The target was the PTS sugar transporter subunit IIA from a Planctomycetota bacterium.

Target sequence: MFRAFPDLRPFLDPTRVVTLSGMLSKREILVAVARSFATHPAIGDHRGWLKALYDREDVTSTGIGGGIAIPHAQHPSIREFALAIARCPYGVDFAAKDGQPVRLLVMMAAPPDDRPTYLKVLAGIAARLNNTKVMEAVLAAGDPHAVIDAFVAT

Starting minibinder sequence: MTREEKLEALREIFAEFKEENGVENVPLMGLGEQLVEEVEDEESFEEVKSVYRDAVKEFAEQLQ

Folding the sequences together gives this model.
Amino acid sequence: MFRAFPDLRPFLDPTRVVTLSGMLSKREILVAVARSFATHPAIGDHRGWLKALYDREDVTSTGIGGGIAIPHAQHPSIREFALAIARCPYGVDFAAKDGQPVRLLVMMAAPPDDRPTYLKVLAGIAARLNNTKVMEAVLAAGDPHAVIDAFVAT
Amino acid sequence: MTREEKLEALREIFAEFKEENGVENVPLMGLGEQLVEEVEDEESFEEVKSVYRDAVKEFAEQLQ
Repeated sequence: MFRAFPDLRPFLDPTRVVTLSGMLSKREILVAVARSFATHPAIGDHRGWLKALYDREDVTSTGIGGGIAIPHAQHPSIREFALAIARCPYGVDFAAKDGQPVRLLVMMAAPPDDRPTYLKVLAGIAARLNNTKVMEAVLAAGDPHAVIDAFVAT
Repeated sequence: MTREEKLEALREIFAEFKEENGVENVPLMGLGEQLVEEVEDEESFEEVKSVYRDAVKEFAEQLQ
């Protein structure tokens, strides 16, 4: 099958798949998901990157609607693209434009100065999660490997 | 181009799909807003339009 977007599997890792329960604020969810990147060797300044995530989110919400958010930021200390998948089954107020609570987030840590890849990865994530079968399978998966397999399945 | 002009251009790309298929898609409009925030000049906005059209095409393929 021909695909317009890059394969996302190389950017994923089971240690960056999280399930978060309870009523978390937007800031709390960003911190919790960003923490999953703590051992990723391609991020040299974790606190600086977290600030970049806050700054980007403050411009406009990364909640794209349909229960989906794609928090993202570039940072000079990041050498390789990396993704985290976060599930929030009870929903989080992310100030999404459609007013719906977010149940699924894919957070992107991005190197500076590679805009073409940045745009393609951002759009690729949205295209995957916009498929309701994919979104349902990701939300229902029983472990981190199954989550990743469902997210990248063709 | 202003932010609103960029968004209108993306709405036109989606409108071609909507007219043909008769459906709306909130996450695709949300994606468009995200992509517009990532670019400042006309050359990079052409990249946004290309990427956005590909996302609309992938959604159209899901309907089949």

Nothing here was measured in the laboratory; all structures and all changes in binding are computational predictions.

## Design 1: V51→F

V51, in the binder's third helix, lay against the target's L119 and K120. In silico, the V51→F variant's affinity fell far below that of the starting design.

The phenylalanine touched the same residues and found no new partner, while the binder's L35 lost contact with target L119. The space beside this target helix probably suited a compact side chain, and an aromatic ring may have wedged the surfaces apart. Valine was retained.

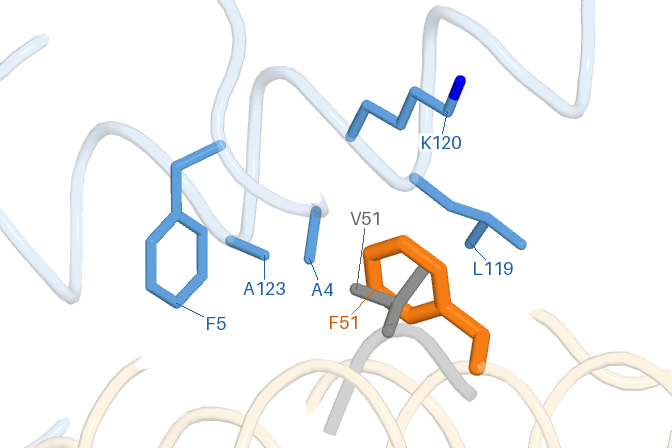
V51→F beside target L119, K120 and A123, with the old side chain in gray, the new one in orange and target residues in blue. Dashes in these pictures mark polar contacts in a single prediction; a bond that most other predictions lack is treated as absent in the text.

## Design 2: G30→T

G30, in the binder's second helix, only grazed target I64. When G30→T was introduced, the modelled complex was about as tight as before.

The threonine rested against I64 and hydrogen-bonded to its backbone, and binder V39 reached target L119. However, binder L31 lost target L122, and binder Q34 lost target T62. The gains and losses may have cancelled, and the mutation was not adopted here.

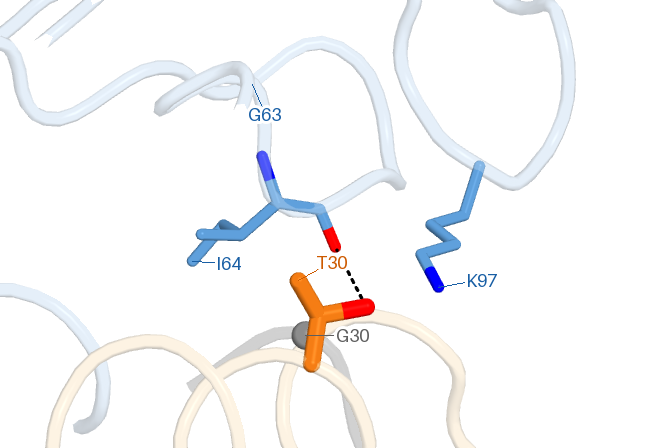
G30→T with target G63, I64 and K97.

## Design 3: Q34→F

Q34, on the second helix, hydrogen-bonded to target R56 and the backbone of S61, and lay against T62 and I64. The predicted effect of Q34→F on binding was strongly detrimental.

The ring touched a broader patch of the target, comprising T62, I64, I70, H72 and L122, but could form neither hydrogen bond. Nearby, binder P27 parted from target I64, L31 from target L122, and E33 from target K97. The added nonpolar contact apparently could not repay the loss of a polar anchor and the disturbance along the helix. Glutamine stayed.

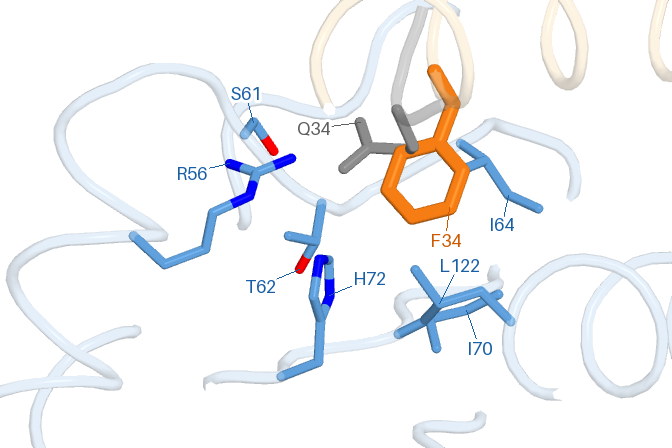
Q34→F among target R56, S61, T62, I64, I70, H72 and L122.

## Design 4: E33→Q

The binder's E33, also on the second helix, formed a salt bridge with target K97. The computed affinity of the E33→Q variant was on par with that of the best design so far, still the starting sequence.

Glutamine remained against K97 without the charge pairing, and binder P27 picked up target I68. The salt bridge seemed to contribute little, as is common where water competes for charged groups. The mutation was set aside.

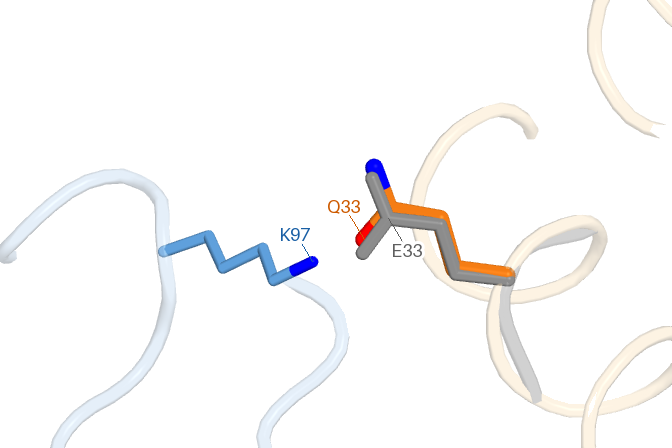
E33→Q next to target K97.

## Design 5: N25→E, L35→A and V39→Y

The binder's N25, in the loop before the second helix, hydrogen-bonded to target N130. L35, within that helix, contacted target L119 and L122, while V39, in the following loop, just brushed R115 and L119. With N25→E, L35→A and V39→Y introduced together, the predicted complex was much weaker.

The binder could not be placed reliably on the target, so no new contacts could be assigned. Shortening L35 may have removed useful hydrophobic packing, but the added charge or the bulky tyrosine could also have been responsible. None of the three was kept.

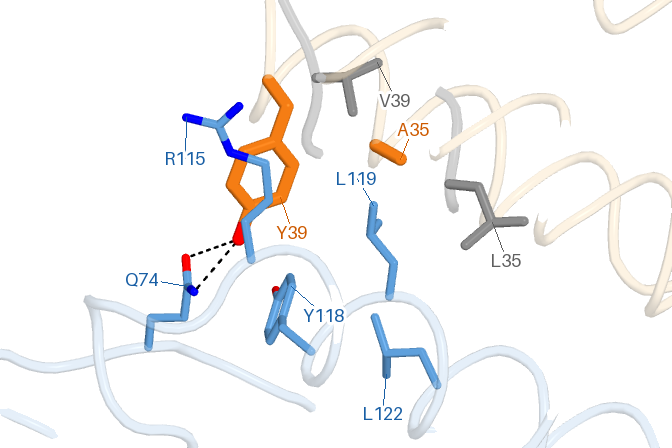
V39→Y and L35→A with target R115, Y118, L119 and L122.

## Design 6: N25→Q, E33→R and E38→R

Binder N25 hydrogen-bonded to target N130, and E33 paired with target K97. E38, late in the second helix, formed a salt bridge with target R56, hydrogen-bonded to H72 and touched Y118. The combined effect of N25→Q, E33→R and E38→R on modelled binding was detrimental.

Q25 had no lasting partner, R33 merely lay against K97, and R38 touched Y118 and L119 without the former polar bonds. Binder P27 also lost target I64, and L35 lost target L122. Placing arginines where glutamates had faced positive residues was a plausible cause, though no single mutation could be blamed. The set was discarded.

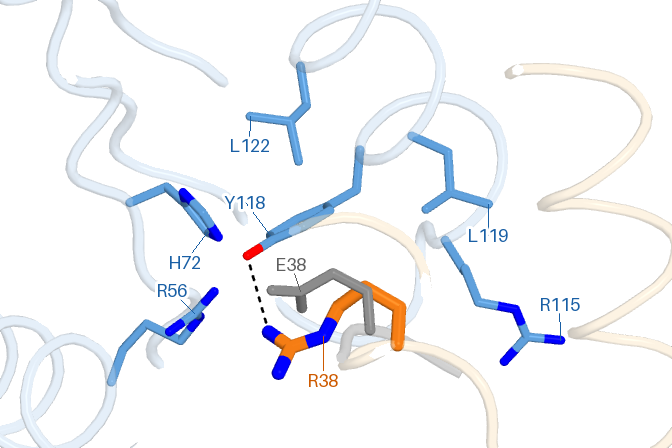
E38→R with target R56, H72, R115, Y118 and L119.

## Design 7: N25→R, S44→R and E58→R

On the binder's third helix, S44 touched target R115 and E58 touched target F5, while N25 in the loop was bonded to target N130. In silico, the affinity of the variant carrying N25→R, S44→R and E58→R declined sharply relative to the best design so far.

R25 hydrogen-bonded to both the side chain and backbone of N130, and the other two arginines kept their predecessors' partners. Yet R44 now brought a positive charge close to target R115, and R58 did the same near target R128. Repulsion may have outweighed the extra bonding, although the mutations were not tested separately. All were dropped.

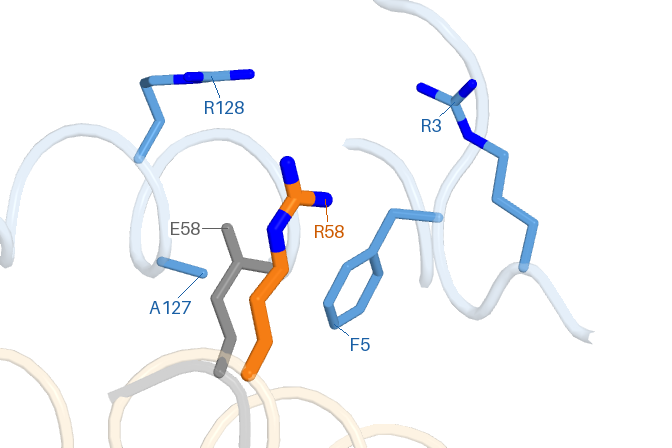
E58→R near target R3, F5, A127 and R128.

## Design 8: E38→A

This mutation trimmed the binder glutamate that engaged target R56, H72 and Y118. When E38→A was introduced, the predicted complex was essentially no different in strength.

Alanine gave up the salt bridge and the bond to H72, but still touched Y118, and its backbone hydrogen-bonded to target R115. Binder V39 gained target L119 and F59 gained target A126 and A127, while P27 lost target N130. Either the glutamate's bonds were worth little or these adjustments compensated. E38 remained in place.

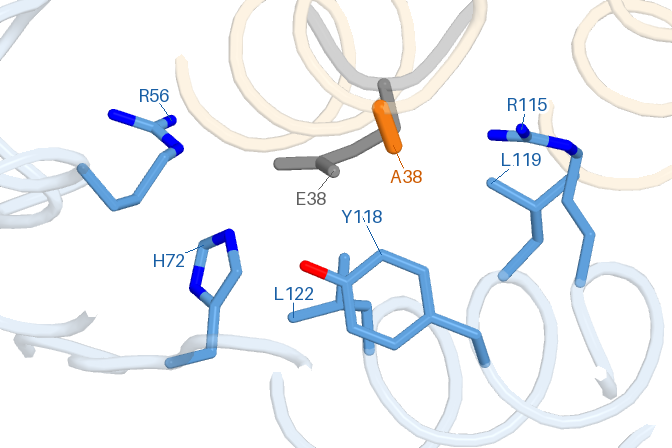
E38→A with target R56, H72, R115 and Y118.

## Design 9: E33→W

Here the binder's salt-bridge partner for target K97 was replaced with a large aromatic residue. The effect of E33→W on computed binding was roughly neutral.

Tryptophan lay against K97. Binder F59 gained target A126 and A127, and Q62 bonded to target N130, but P27 lost N130 and L35 lost target L119 and L122. Since both glutamine and tryptophan were tolerated, position 33 appeared to demand neither a negative charge nor a particular size. The mutation was not carried forward.

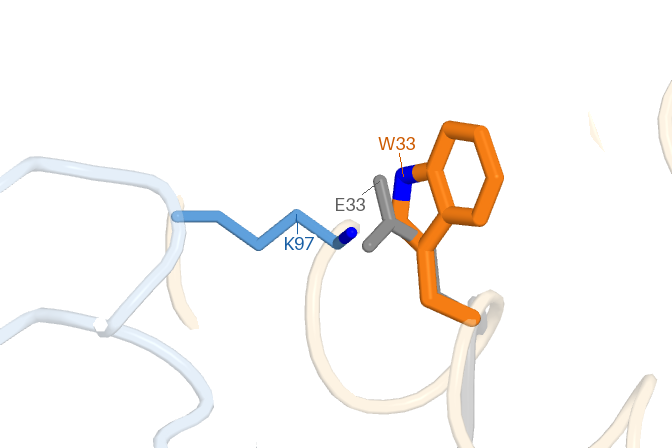
E33→W next to target K97.

## Design 10: F59→Y

F59, toward the end of the binder's third helix, rested on target N130. The F59→Y variant's predicted affinity roughly matched that of the best design so far.

Tyrosine made only glancing contact with N130, and its hydroxyl found no hydrogen-bond partner on the target. The added polar group seemed to offer nothing, so phenylalanine was retained.

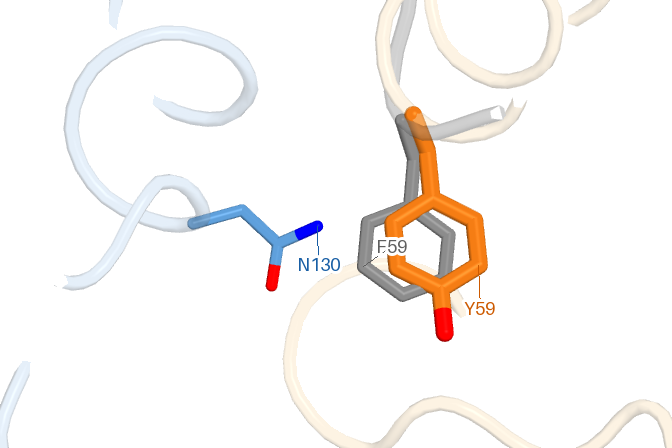
F59→Y beside target N130.

## Design 11: P27→I

P27, near the start of the binder's second helix, touched target I64 and N130. When P27→I was introduced, the modelled complex was tighter.

Isoleucine contacted G66 and I68 in the target loop while holding on to N130. Binder F59 also settled against target A126 and A127, and Q62 hydrogen-bonded to N130. Those secondary contacts had appeared in design 9 without a net benefit, so the likelier explanation was that the branched hydrophobic side chain better filled the space between the target's loop and helix. This became the best design so far and the basis for what followed.

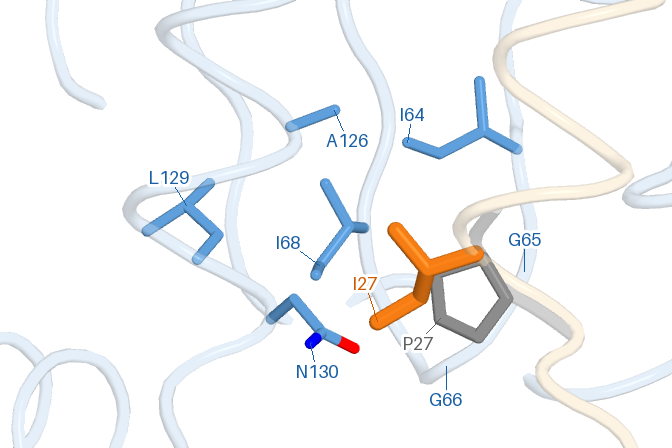
P27→I with target I64, G66, I68, A126 and N130.

## Design 12: E37→D

In the I27 background, E37 on the binder's second helix lay against target R56 and T60. The predicted effect of E37→D on binding was neutral.

The shorter aspartate hydrogen-bonded to T60 but no longer rested on R56. One modest interaction had apparently been traded for another, and glutamate was kept.

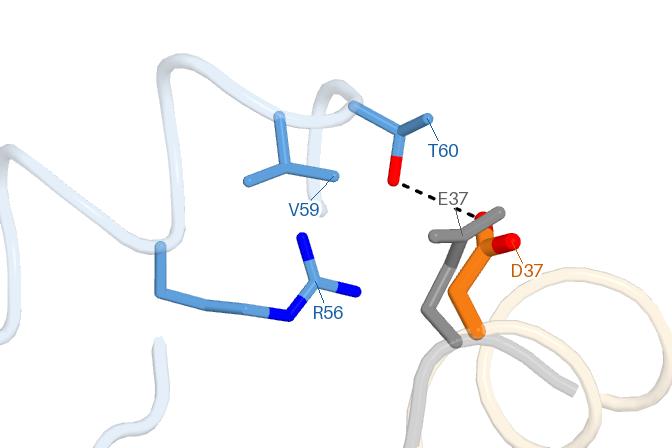
E37→D with target R56, V59 and T60.

## Design 13: E37→Q

This mutation removed the charge from the same binder residue, beside target R56 and T60, while preserving its length. In silico, the E37→Q variant's affinity was on par with that of the best design so far.

Glutamine kept both contacts and added target V59, while binder E38 lost touch with target L119. Together with the aspartate result, this suggested that neither charge nor exact length was critical at position 37. The mutation was not adopted.

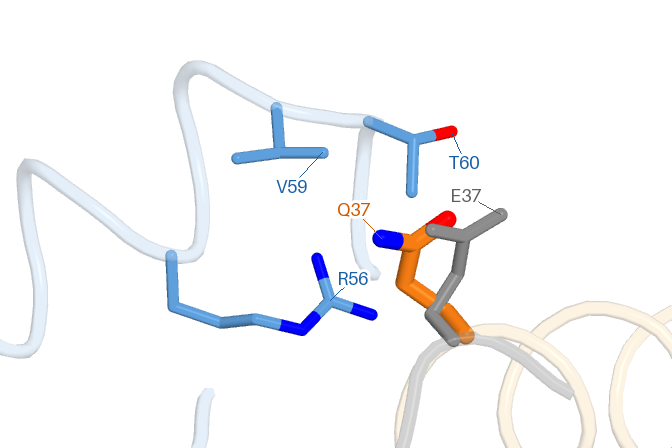
E37→Q with target R56, V59 and T60.

## Design 14: I27→Y, Q34→W and Q62→N

Binder I27 contacted target G66, I68 and N130, and Q34 bonded to R56 and the S61 backbone while touching I64. Q62, near the binder's C-terminus, hydrogen-bonded to target N130 and the backbones of A127 and N131. With I27→Y, Q34→W and Q62→N introduced, the computed complex was far weaker.

Y27 shifted to I64, A126 and N130, bonding to the A126 backbone. W34 covered the same patch as phenylalanine had in design 3, again without the hydrogen bonds, and the shorter N62 only touched N131. The binder's N25 also lost its bond to N130. The earlier result made the ring at position 34 a likely contributor, though the other mutations may have added to the cost. None was retained.

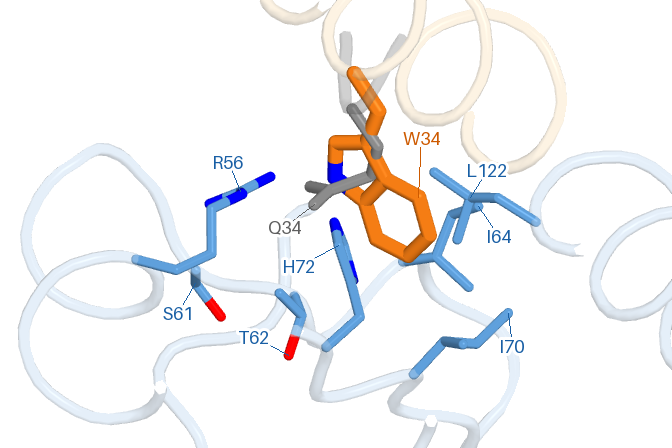
Q34→W among target R56, S61, T62, I64, I70, H72 and L122.

## Design 15: A9→V, V48→A and E61→A

V48, on the binder's third helix, lay against target L119. A9 in the first helix and E61 in the third had no consistent contact with the target. The joint effect of A9→V, V48→A and E61→A on predicted binding was favorable.

A48 only skimmed L119, and V9 and A61 still had no steady partner, so the contacts did not explain the gain. A subtle change in the binder's own packing or helix stability was possible, but no mutation could be credited individually. All three joined I27 in the best design so far.

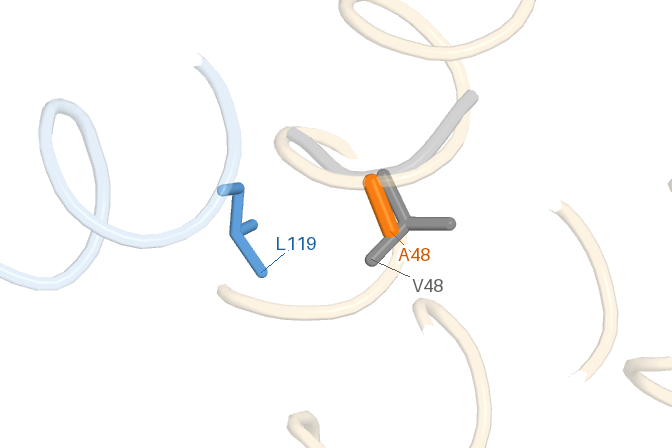
V48→A beside target L119.

## Design 16: G30→T

The mutation from design 2 was now made alongside V9, I27, A48 and A61, with binder G30 still making only slight contact with target I64. In silico, the G30→T variant's affinity improved over that of the best design so far.

Threonine sat against I64, this time without the backbone hydrogen bond. Binder E40 reached target R115, and E47 touched L119 and formed a salt bridge with K120, while I27 lost target I68 and E33 loosened its contact with K97. The losses at L31 and Q34 seen in design 2 did not recur, suggesting that the intervening mutations let the binder accommodate threonine more easily. It was kept.

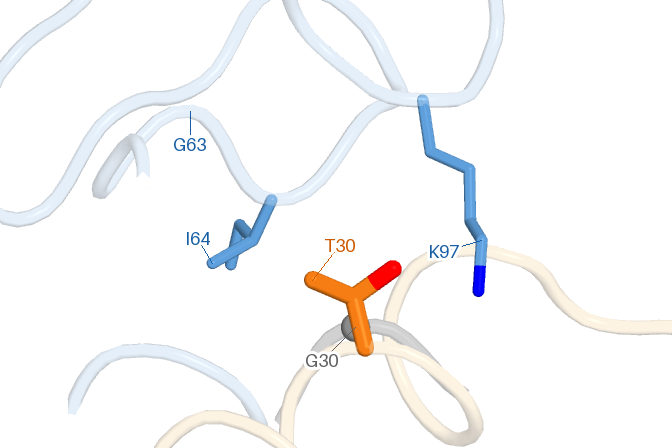
G30→T with target G63, I64 and K97.

## What the target asked of a binder

Design 16 was the best overall, combining A9→V, P27→I, G30→T, V48→A and E61→A. Its interface was modelled with confidence, and its predicted binding was far better than that of the starting design.

Final sequence: MTREEKLEVLREIFAEFKEENGVENVILMTLGEQLVEEVEDEESFEEAKSVYRDAVKEFAAQLQ

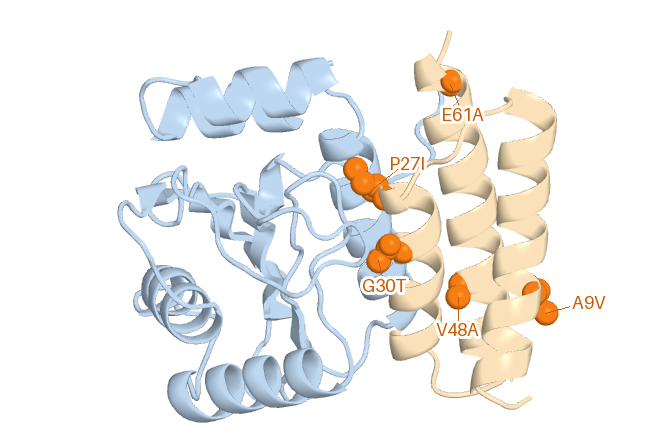
The final complex, with the target in pale blue, the binder in pale orange and side chains that differ from the start as orange spheres.

The predictions favored an interface carried by the binder's second and third helices, with aliphatic side chains at its center. Isoleucine suited position 27, finally lying between target I64 and N130, and threonine at 30 helped against I64 once the other mutations were present. L31 and L35 covered the target helix from L119 to A126, and compact V51 fitted beside L119 and K120. F59 lay over target A126, A127 and N130, where tyrosine offered no advantage.

Among polar residues, the clearest predicted preference was for keeping Q34, bonded to target R56 and the S61 backbone. N25 and Q62 also bonded around target N130, although neither was mutated alone. Glutamates at 38, 40 and 47 complemented target R56, R115 and K120, but individual salt bridges could be dispensable: position 38 tolerated alanine, and 33 accepted glutamine or tryptophan. Position 37 was similarly permissive toward aspartate and glutamine.

The predictions argued against aromatic rings at positions 34 and 51 and, less directly, against arginines facing the target's basic residues. They favored side chains that fitted the available space and preserved the hydrogen bonds of Q34 over those that simply touched more of the target.